# Remodelling a minibinder against a ThiS family protein

The starting design is a 92-residue minibinder with no well-defined modelled position on its target, a ThiS family protein from unclassified Actinomycetota.

Target sequence: MPTSYVRLPAGMAAPGGGREVACHGATVGEVIDEAITVEPRMRARIFREDGRRFAGIFLNGRNINALDGMDTAVSDGDRLSVVPPLSGG

Starting binder: SEVRRLAREIWNKFQKIFLIEADDIEEAKLYAKNLVFSVKSDVEEFIKNGRIEDAKLFVRIQLRRFKEFAKNFEKGKFDEVIKEFEEIEKNV

A model of the two together, with the target as the first chain:
């Protein structure tokens, strides 16, 4: 199962000071689910209460909306970043 | 106007998030690329609704602001992002 690195938002750094969490999963969705297990505060930064994703997610600098969304496959060493939305829509 | 107000609101949010959240140049580039994707999405929505002149105005405003913003950083750091922005403007 691939190992990917999820960059934590500012202010969520692990107690050891790192900004990345190693996560395992075959897809972006699985990797994000593991990241939320490690840092539960990420859930509110990504999903609305009804479960809809509102945050931008970038895989190796590419927005997953231009790929397969949460079903996008990941490879060993991939890097994900979660970024806040800029518009209300 | 409505378009100018929307552009200002999005710009202010970008700038605030960037100043608070970006810790290094790689993260800074990601937040800048996020702005480009946001602008592209808004432009496509304007076009879908037949608001071509609004789309042109919107991207022009945001590109102008981003270019001025980029001057506060080492020359060339945001050249790729600016090129992506300019491509959006060309295609409206």
């Amino acid at each position: 199962m691939p190992t990917s690195y999820v960059r934590l938002p500012a202010g969520m750094a692990a107690p050891g000071g790192g900004r990345e969490v190693a996560c395992h999963g075959a897809t972006v969705g699985e990797v994000i689910d593991e990241a939320i297990t490690v840092e539960p505060r990420m859930r509110a930064r990504i999903f609305r209460e009804d479960g809809r994703r509102f945050a931008g997610i970038f895989l190796n600098g590419r927005n997953i909306n231009a790929l397969d969304g949460m079903d996008t496959a990941v490879s060993d060493g991939d890097r994900l970043s979660v970024v806040p939305p800029l518009s209300g829509g | 106007s409505e378009v100018r107000r929307l552009a200002r609101e999005i710009w202010n949010k970008f700038q605030k998030i960037f100043l608070i959240e970006a810790d290094d140049i790689e993260e800074a580039k990601l937040y800048a690329k996020n702005l480009v994707f946001s602008v592209k999405s808004d432009v496509e929505e304007f076009i879908k609704n037949g608001r071509i002149e609004d789309a042109k105005l919107f991207v022009r405003i945001q590109l102008r602001r981003f270019k001025e913003f980029a001057k506060n950083f080492e020359k060339g750091k945001f050249d790729e992002v600016i090129k992506e922005f300019e491509e959006i403007e060309k295609n409206v």

All structures and binding changes here come from computation, with none measured. Each round makes replacements in the parent sequence, the best design so far, and compares the variant with it.

## Round 1: L35I + F37Q

Binder Leu35 and Phe37, in helix 2, have no assignable contacts. In the L35I + F37Q variant, predicted recognition of the target is poorer. Its placement stays uncertain, so contacts cannot explain the decline, and the parent stands.

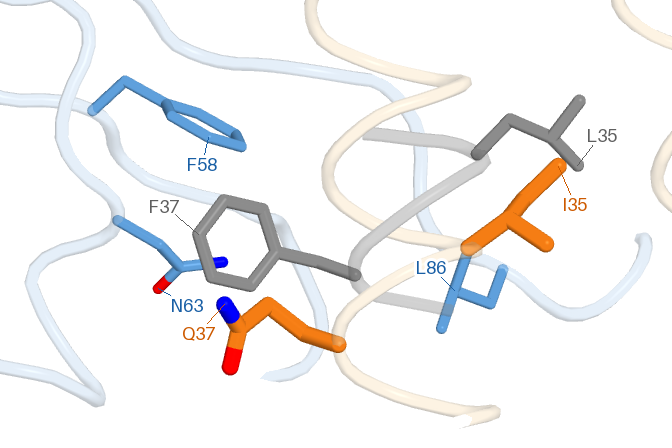
L35I + F37Q with target Phe58, Asn63 and Leu86; close-ups show old side chains in gray, new ones in orange and target residues in blue. The close-ups each come from a single predicted structure, whose polar contacts are dashed; the text counts only contacts that most of the models share.

## Round 2: K13F + D23N

Binder Lys13 in helix 1 and Asp23 in a loop likewise lack known partners. For K13F + D23N, we'd expect weaker binding than the parent's. Removing these charges yields no reliable binding mode, and the pair is dropped.

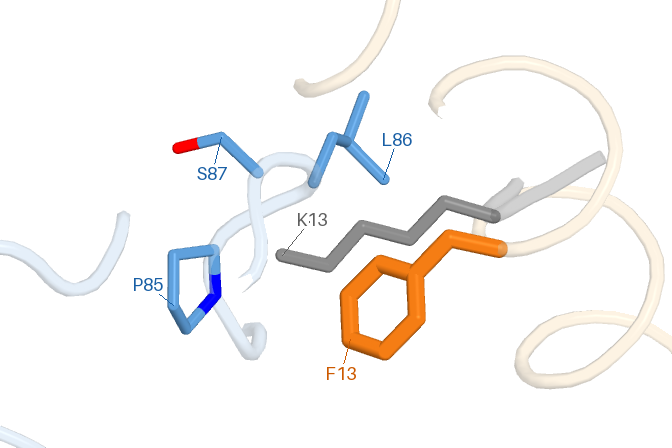
K13F with target Pro85, Leu86 and Ser87.

## Round 3: L35F + F37L

Here the binder's unplaced Leu35 and Phe37 trade side chains. The predicted effect is a looser hold on the target. The variant also fails to settle, leaving no structural explanation, and is discarded.

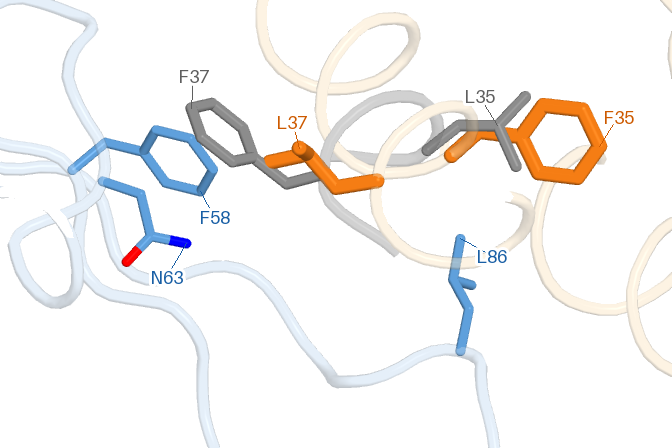
L35F + F37L with target Phe58, Asn63 and Leu86.

## Round 4: I10V + E21Q

Binder Ile10 and Glu21 lie in helix 1, their contacts undefined. Should I10V + E21Q be made, recognition is predicted to stay about the same. Val10 grazes target Leu86, and Gln21 brushes target Ala10 and Pro84, probably too lightly to matter. The parent remains.

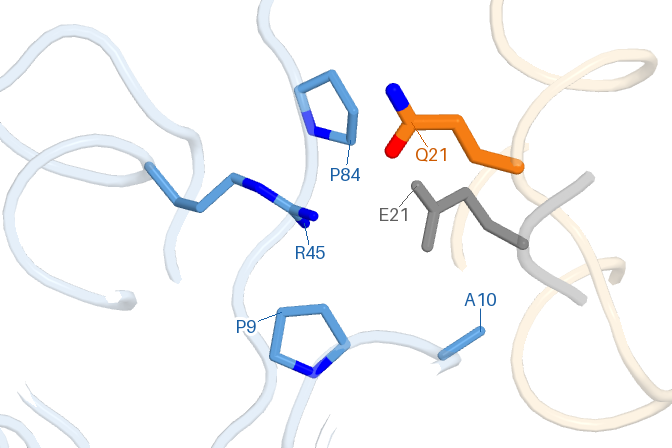
E21Q with target Pro9, Ala10, Arg45 and Pro84.

## Round 5: F14Y + I17V

These replacements add a hydroxyl to binder Phe14 and shorten Ile17, helix 1 residues without established partners. Modelled recognition is poorer in this variant. No dependable arrangement emerges to show why, and neither is kept.

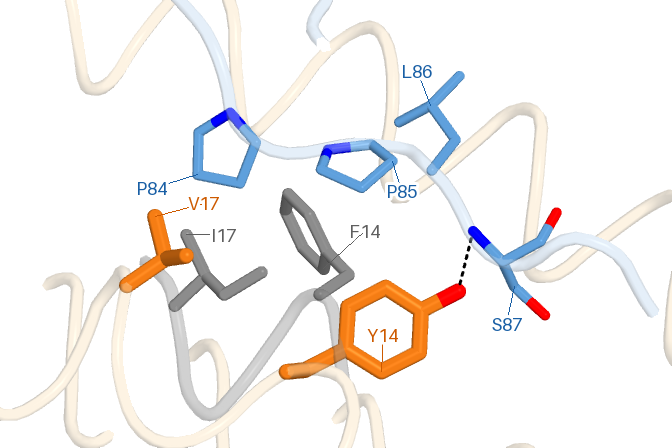
F14Y + I17V with target Pro84, Pro85, Leu86 and Ser87.

## Round 6: F37W + S38T

Binder Phe37 and Ser38, neighbours in helix 2, have no defined contacts. For F37W + S38T, we'd expect stronger binding than the parent's.

The binder now takes a definite position. Trp37 lies against target Asn63, Asn65 and Ala66, while Thr38 meets target Leu86. The broad indole may cover surface that phenylalanine, glutamine and leucine cannot, and threonine's extra methyl suits a leucine partner. Their separate contributions are unknown. Both enter the parent sequence.

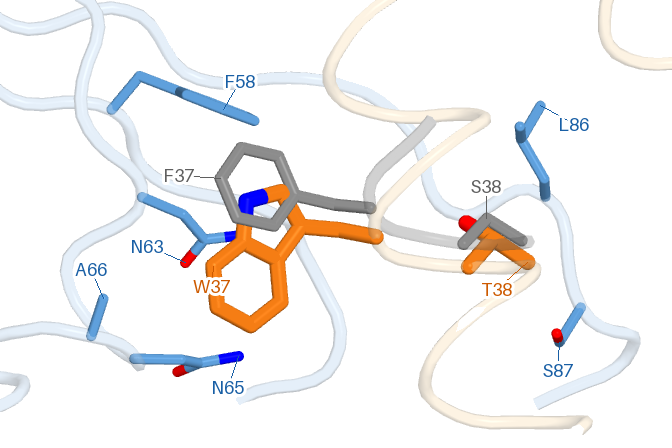
F37W + S38T with target Phe58, Asn63, Asn65, Ala66, Leu86 and Ser87.

## Round 7: K13I + K33L

Binder Lys13 rests on target Leu86 and hydrogen bonds to the Pro85 backbone. Lys33, in binder helix 2, skims target Phe58 and Gly61. With K13I + K33L, the predicted hold is neither tighter nor looser.

Ile13 keeps the Leu86 contact without the hydrogen bond, and Leu33 leans on Phe58. Binder Asp23 leaves target Arg19. Gains and losses may cancel, and the parent is retained.

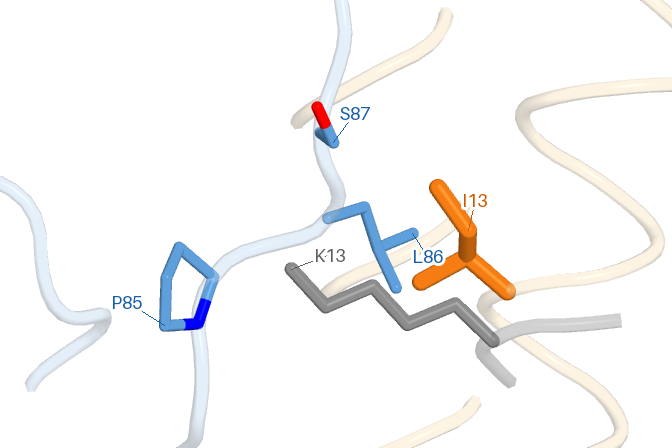
K13I with target Pro85, Leu86 and Ser87.

## Round 8: E27L + L30I

In binder helix 2, Glu27 forms salt bridges with target Arg7 and Arg19, and Leu30 touches target Phe58. Should E27L + L30I be made, recognition is predicted to improve greatly.

Leu27 lies along Arg7, and Ile30 reaches target Ser81 as well as Phe58. Elsewhere, binder Glu21 gains a salt bridge with Arg19 and a hydrogen bond to the target's Ala10 backbone. Binder Asp42 hydrogen bonds to target Ser87, while Asp23 loses its packing on Arg19.

Arginine's hydrocarbon stem makes a reasonable partner for leucine, and Glu21 takes over the pairing with Arg19. The gain may therefore reflect a better fit across the interface. Both replacements are carried forward.

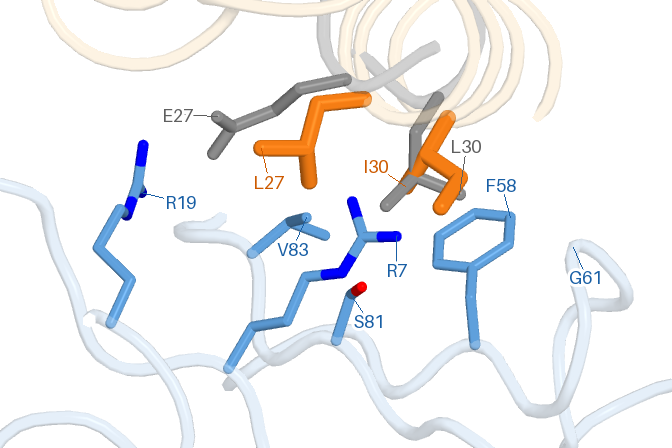
E27L + L30I with target Arg7, Arg19, Phe58, Gly61, Ser81 and Val83.

## Round 9: E21R + Y31F

Binder Glu21 nestles against target Pro9 and Ala10 and hydrogen bonds to the Ala10 backbone. It also holds target Arg19 through a salt bridge and a hydrogen bond from its own backbone. Tyr31, in binder helix 2, touches target Val83. In the E21R + Y31F variant, predicted recognition is poorer.

Arg21 loses that network and approaches the like charge of target Arg45. Phe31 still meets Val83, but binder Lys33 and Asp42 release target Phe58 and Ser87. The charge reversal is the likelier cause. The parent stays.

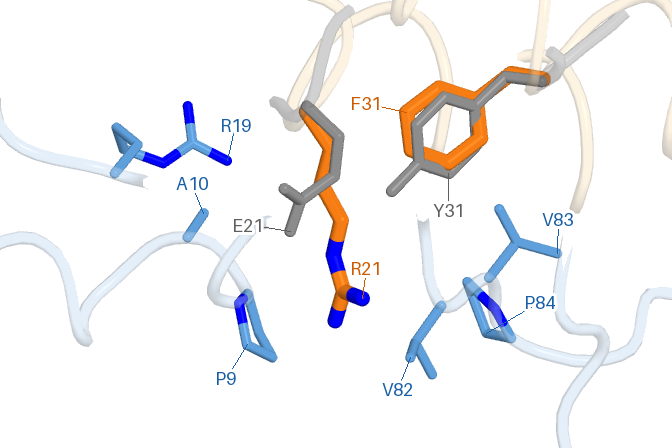
E21R + Y31F with target Pro9, Ala10, Arg19, Val82, Val83 and Pro84.

## Round 10: E26Q + L27K

In binder helix 2, Glu26 just reaches target Arg7, and Leu27 lies against it. For E26Q + L27K, we'd expect weaker binding than the parent's.

The binder shifts to another orientation, where neither new residue makes a lasting contact. Removing an acid and adding a base beside an arginine plausibly disfavors the earlier arrangement. The pair is set aside.

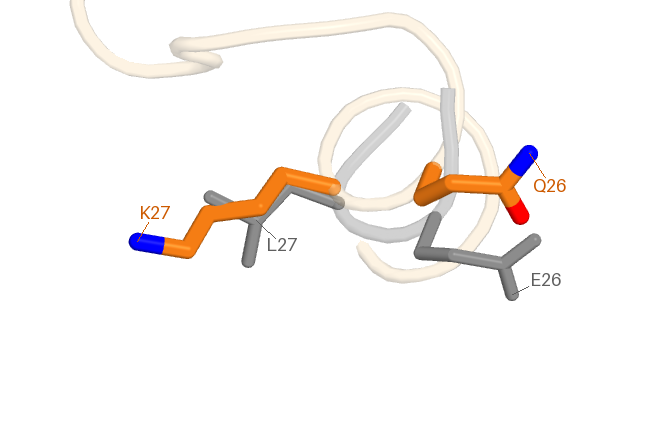
E26Q + L27K, with the old binder laid onto the new pose and no target residue near enough to draw.

## Round 11: I17Y + L19A

In binder helix 1, Ile17 touches target Pro84, while Leu19 has no consistent partner. The predicted effect of I17Y + L19A is a tighter hold.

Tyr17 spans target Pro84 and Leu86, and binder Tyr31 now meets Pro84 too, although Lys13 gives up its hydrogen bond to target Pro85. Aromatic rings pack well against proline, which may explain the gain. Ala19 also lacks steady contact, but an indirect contribution remains possible. Both join the parent sequence.

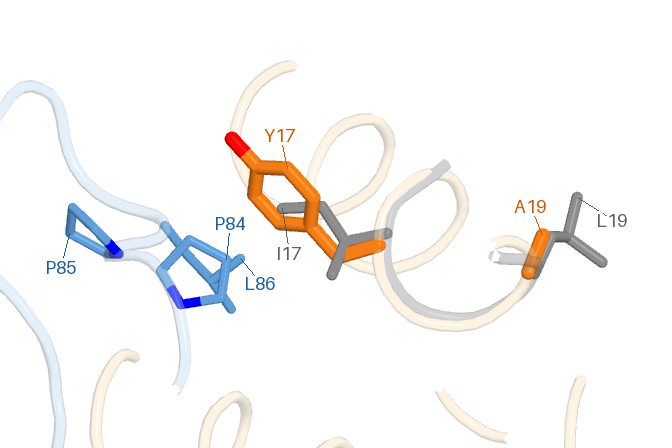
I17Y + L19A with target Pro84, Pro85 and Leu86.

## Round 12: K13R + E21L

Binder Lys13 rests on target Leu86, and Glu21 holds target Pro9, Ala10 and Arg19. Should K13R + E21L be made, recognition is predicted to deteriorate sharply.

Arg13 adds a hydrogen bond to the Leu86 backbone, but Leu21 only grazes Ala10. Binder Ile10 and Tyr17 leave Leu86, and Asp24 replaces Asp23 as a salt-bridge partner of Arg19. Binder Glu26 gains packing on target Arg7, and Tyr31 a hydrogen bond to the target's Pro84 backbone. These gains apparently cannot offset the lost glutamate and loosened packing, so the parent stands.

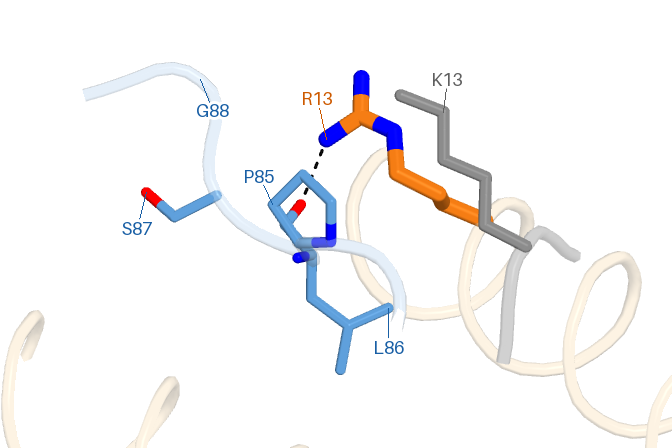
K13R with target Pro85, Leu86, Ser87 and Gly88.

## Round 13: N34F + W37N

In helix 2, binder Asn34 sits against target Phe58 and Val83 and hydrogen bonds to the Pro84 backbone. Binder Trp37 covers target Asn63, Asn65 and Ala66. In the N34F + W37N variant, modelled recognition is far poorer.

The binder no longer has a reliable placement. Phenylalanine cannot supply Asn34's hydrogen bond and may crowd the site, while asparagine lacks tryptophan's breadth. Either could be responsible, and neither is kept.

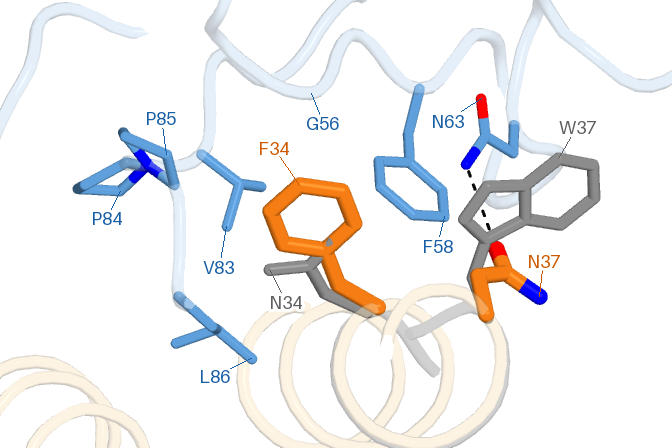
N34F + W37N with target Gly56, Phe58, Asn63, Val83, Pro84, Pro85 and Leu86.

## Round 14: E26D + Y31E

Binder Glu26 now forms salt bridges with target Arg7 and Arg79, also packing on the latter. Binder Tyr31 covers target Val83 and Pro84. For E26D + Y31E, we'd expect much weaker binding than the parent's.

Asp26 makes no steady contact, and Glu31 retains only Val83. Binder Glu21 loses its hydrogen bonds, and Asp23 its salt bridge with target Arg19. Aspartate is probably too short despite its charge, and glutamate seems ill suited to the nonpolar patch. The variant is dropped.

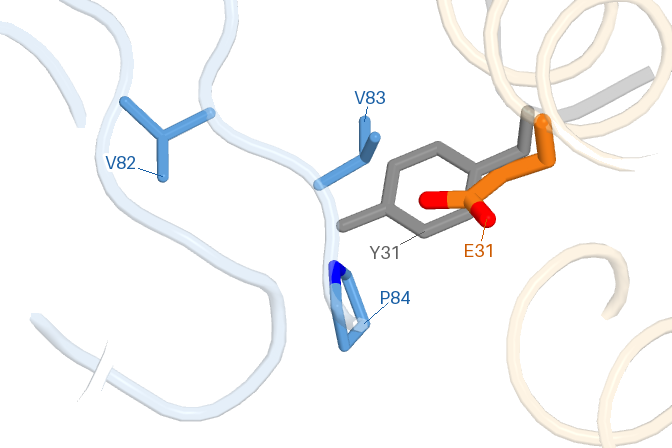
Y31E with target Val82, Val83 and Pro84.

## Round 15: E21V + Y31F

Binder Glu21 engages target Pro9, Ala10 and Arg19, and Tyr31 lies on target Val83 and Pro84. With E21V + Y31F, the predicted hold is much looser.

Val21 merely brushes Ala10. Phe31 keeps its partners and adds target Leu86, while binder Ile30 gains Val83. However, binder Ile10 and Tyr17 leave Leu86, and Asp24 again replaces Asp23 at Arg19. The resemblance to round 12 points toward the missing glutamate. The parent remains.

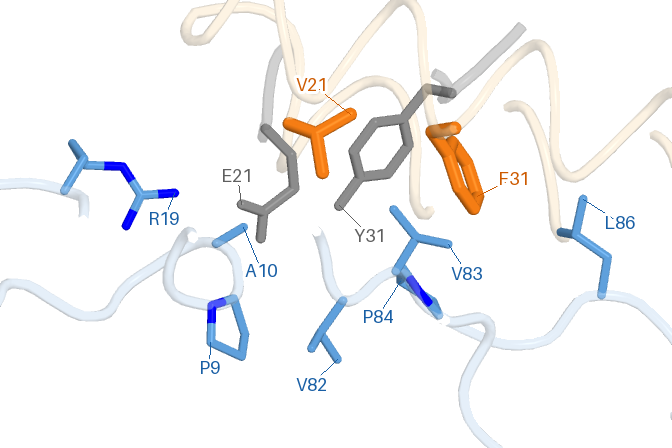
E21V + Y31F with target Pro9, Ala10, Arg19, Val82, Val83, Pro84 and Leu86.

## Round 16: E21W + Y31F

The binder's Glu21, paired with target Arg19, now becomes a large aromatic, and Tyr31, on target Val83 and Pro84, loses its hydroxyl. Should these replacements be made, recognition is predicted to deteriorate greatly.

Trp21 lies against target Ala10 and Arg45, and Phe31 preserves the tyrosine's contacts. Bulk seems a poor substitute for glutamate's polar interactions, though Y31F is never tested alone. Both are discarded.

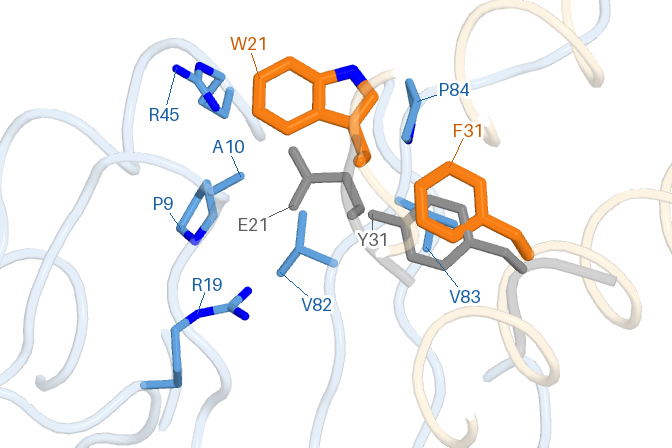
E21W + Y31F with target Pro9, Ala10, Arg19, Arg45, Val82, Val83 and Pro84.

## Round 17: I10H + E21K

Binder Ile10 touches target Leu86, and Glu21 holds the target's Ala10 backbone and Arg19. In the I10H + E21K variant, predicted recognition is far poorer.

His10 meets Leu86 and target Ser87, but binder Asp42 loses its hydrogen bond to that serine. Lys21 touches Ala10 and puts positive charge near Arg19. Repulsion in place of a salt bridge probably contributes, and the parent is kept.

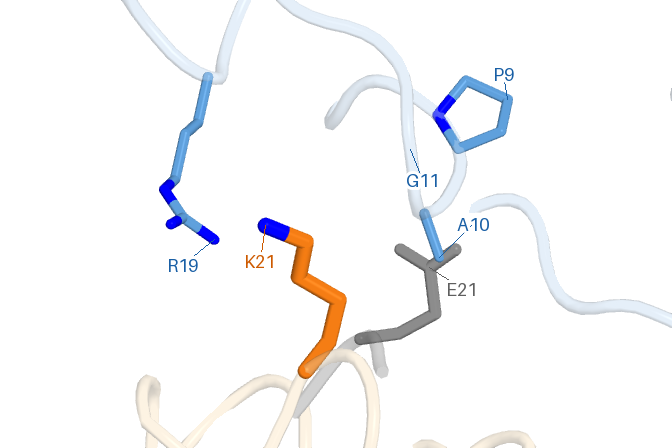
E21K with target Pro9, Ala10, Gly11 and Arg19.

## The resulting design

The best design comes from round 11 and carries I17Y + L19A + E27L + L30I + F37W + S38T. Its interface is confidently modelled, and its predicted binding is far stronger than the starting design's.

Final binder: SEVRRLAREIWNKFQKYFAIEADDIELAKIYAKNLVWTVKSDVEEFIKNGRIEDAKLFVRIQLRRFKEFAKNFEKGKFDEVIKEFEEIEKNV

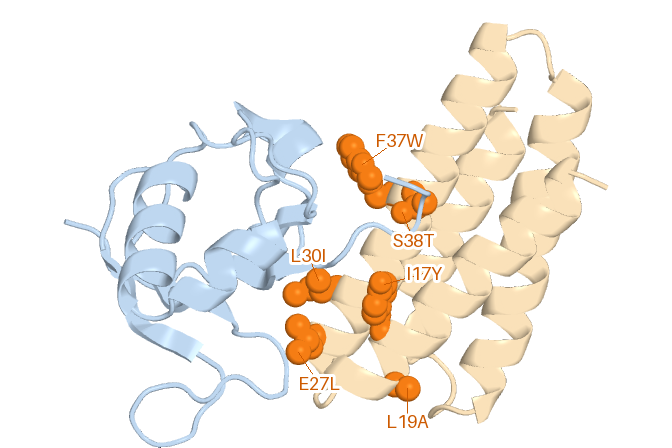
The whole final complex, with the target pale blue, the binder pale orange and side chains that differ from the start as orange spheres.

## What this target wants from a binder

The predictions favor nonpolar cover for the target's strand and loop from Val83 to Leu86. Binder Ile10, Phe14, Leu35, Thr38 and Lys13 surround Leu86, while the rings of Tyr17 and Tyr31 meet Pro84. Binder Ile30 and Lys33 rest on target Phe58. Position 34 appears to suit a compact hydrogen-bond donor to the target's Pro84 backbone, and position 37 a broad tryptophan over target Asn63, Asn65 and Ala66. Binder Asp42 adds a hydrogen bond to target Ser87.

They also favor acids facing the target's arginines: binder Glu21 and Asp23 at Arg19, Asp24 at Arg7, and the long Glu26 at Arg7 and Arg79. Position 27 differs, with leucine along Arg7 appearing preferable to another acid. Once the binder has a settled position, every variant lacking Glu21 is predicted to bind more weakly.

Because replacements come in pairs, each preference is an inference. With that caution, the predictions argue against losing the glutamate at binder position 21, placing a base at 21 or 27, shortening or neutralizing 26, charging 31, enlarging 34 or shrinking 37.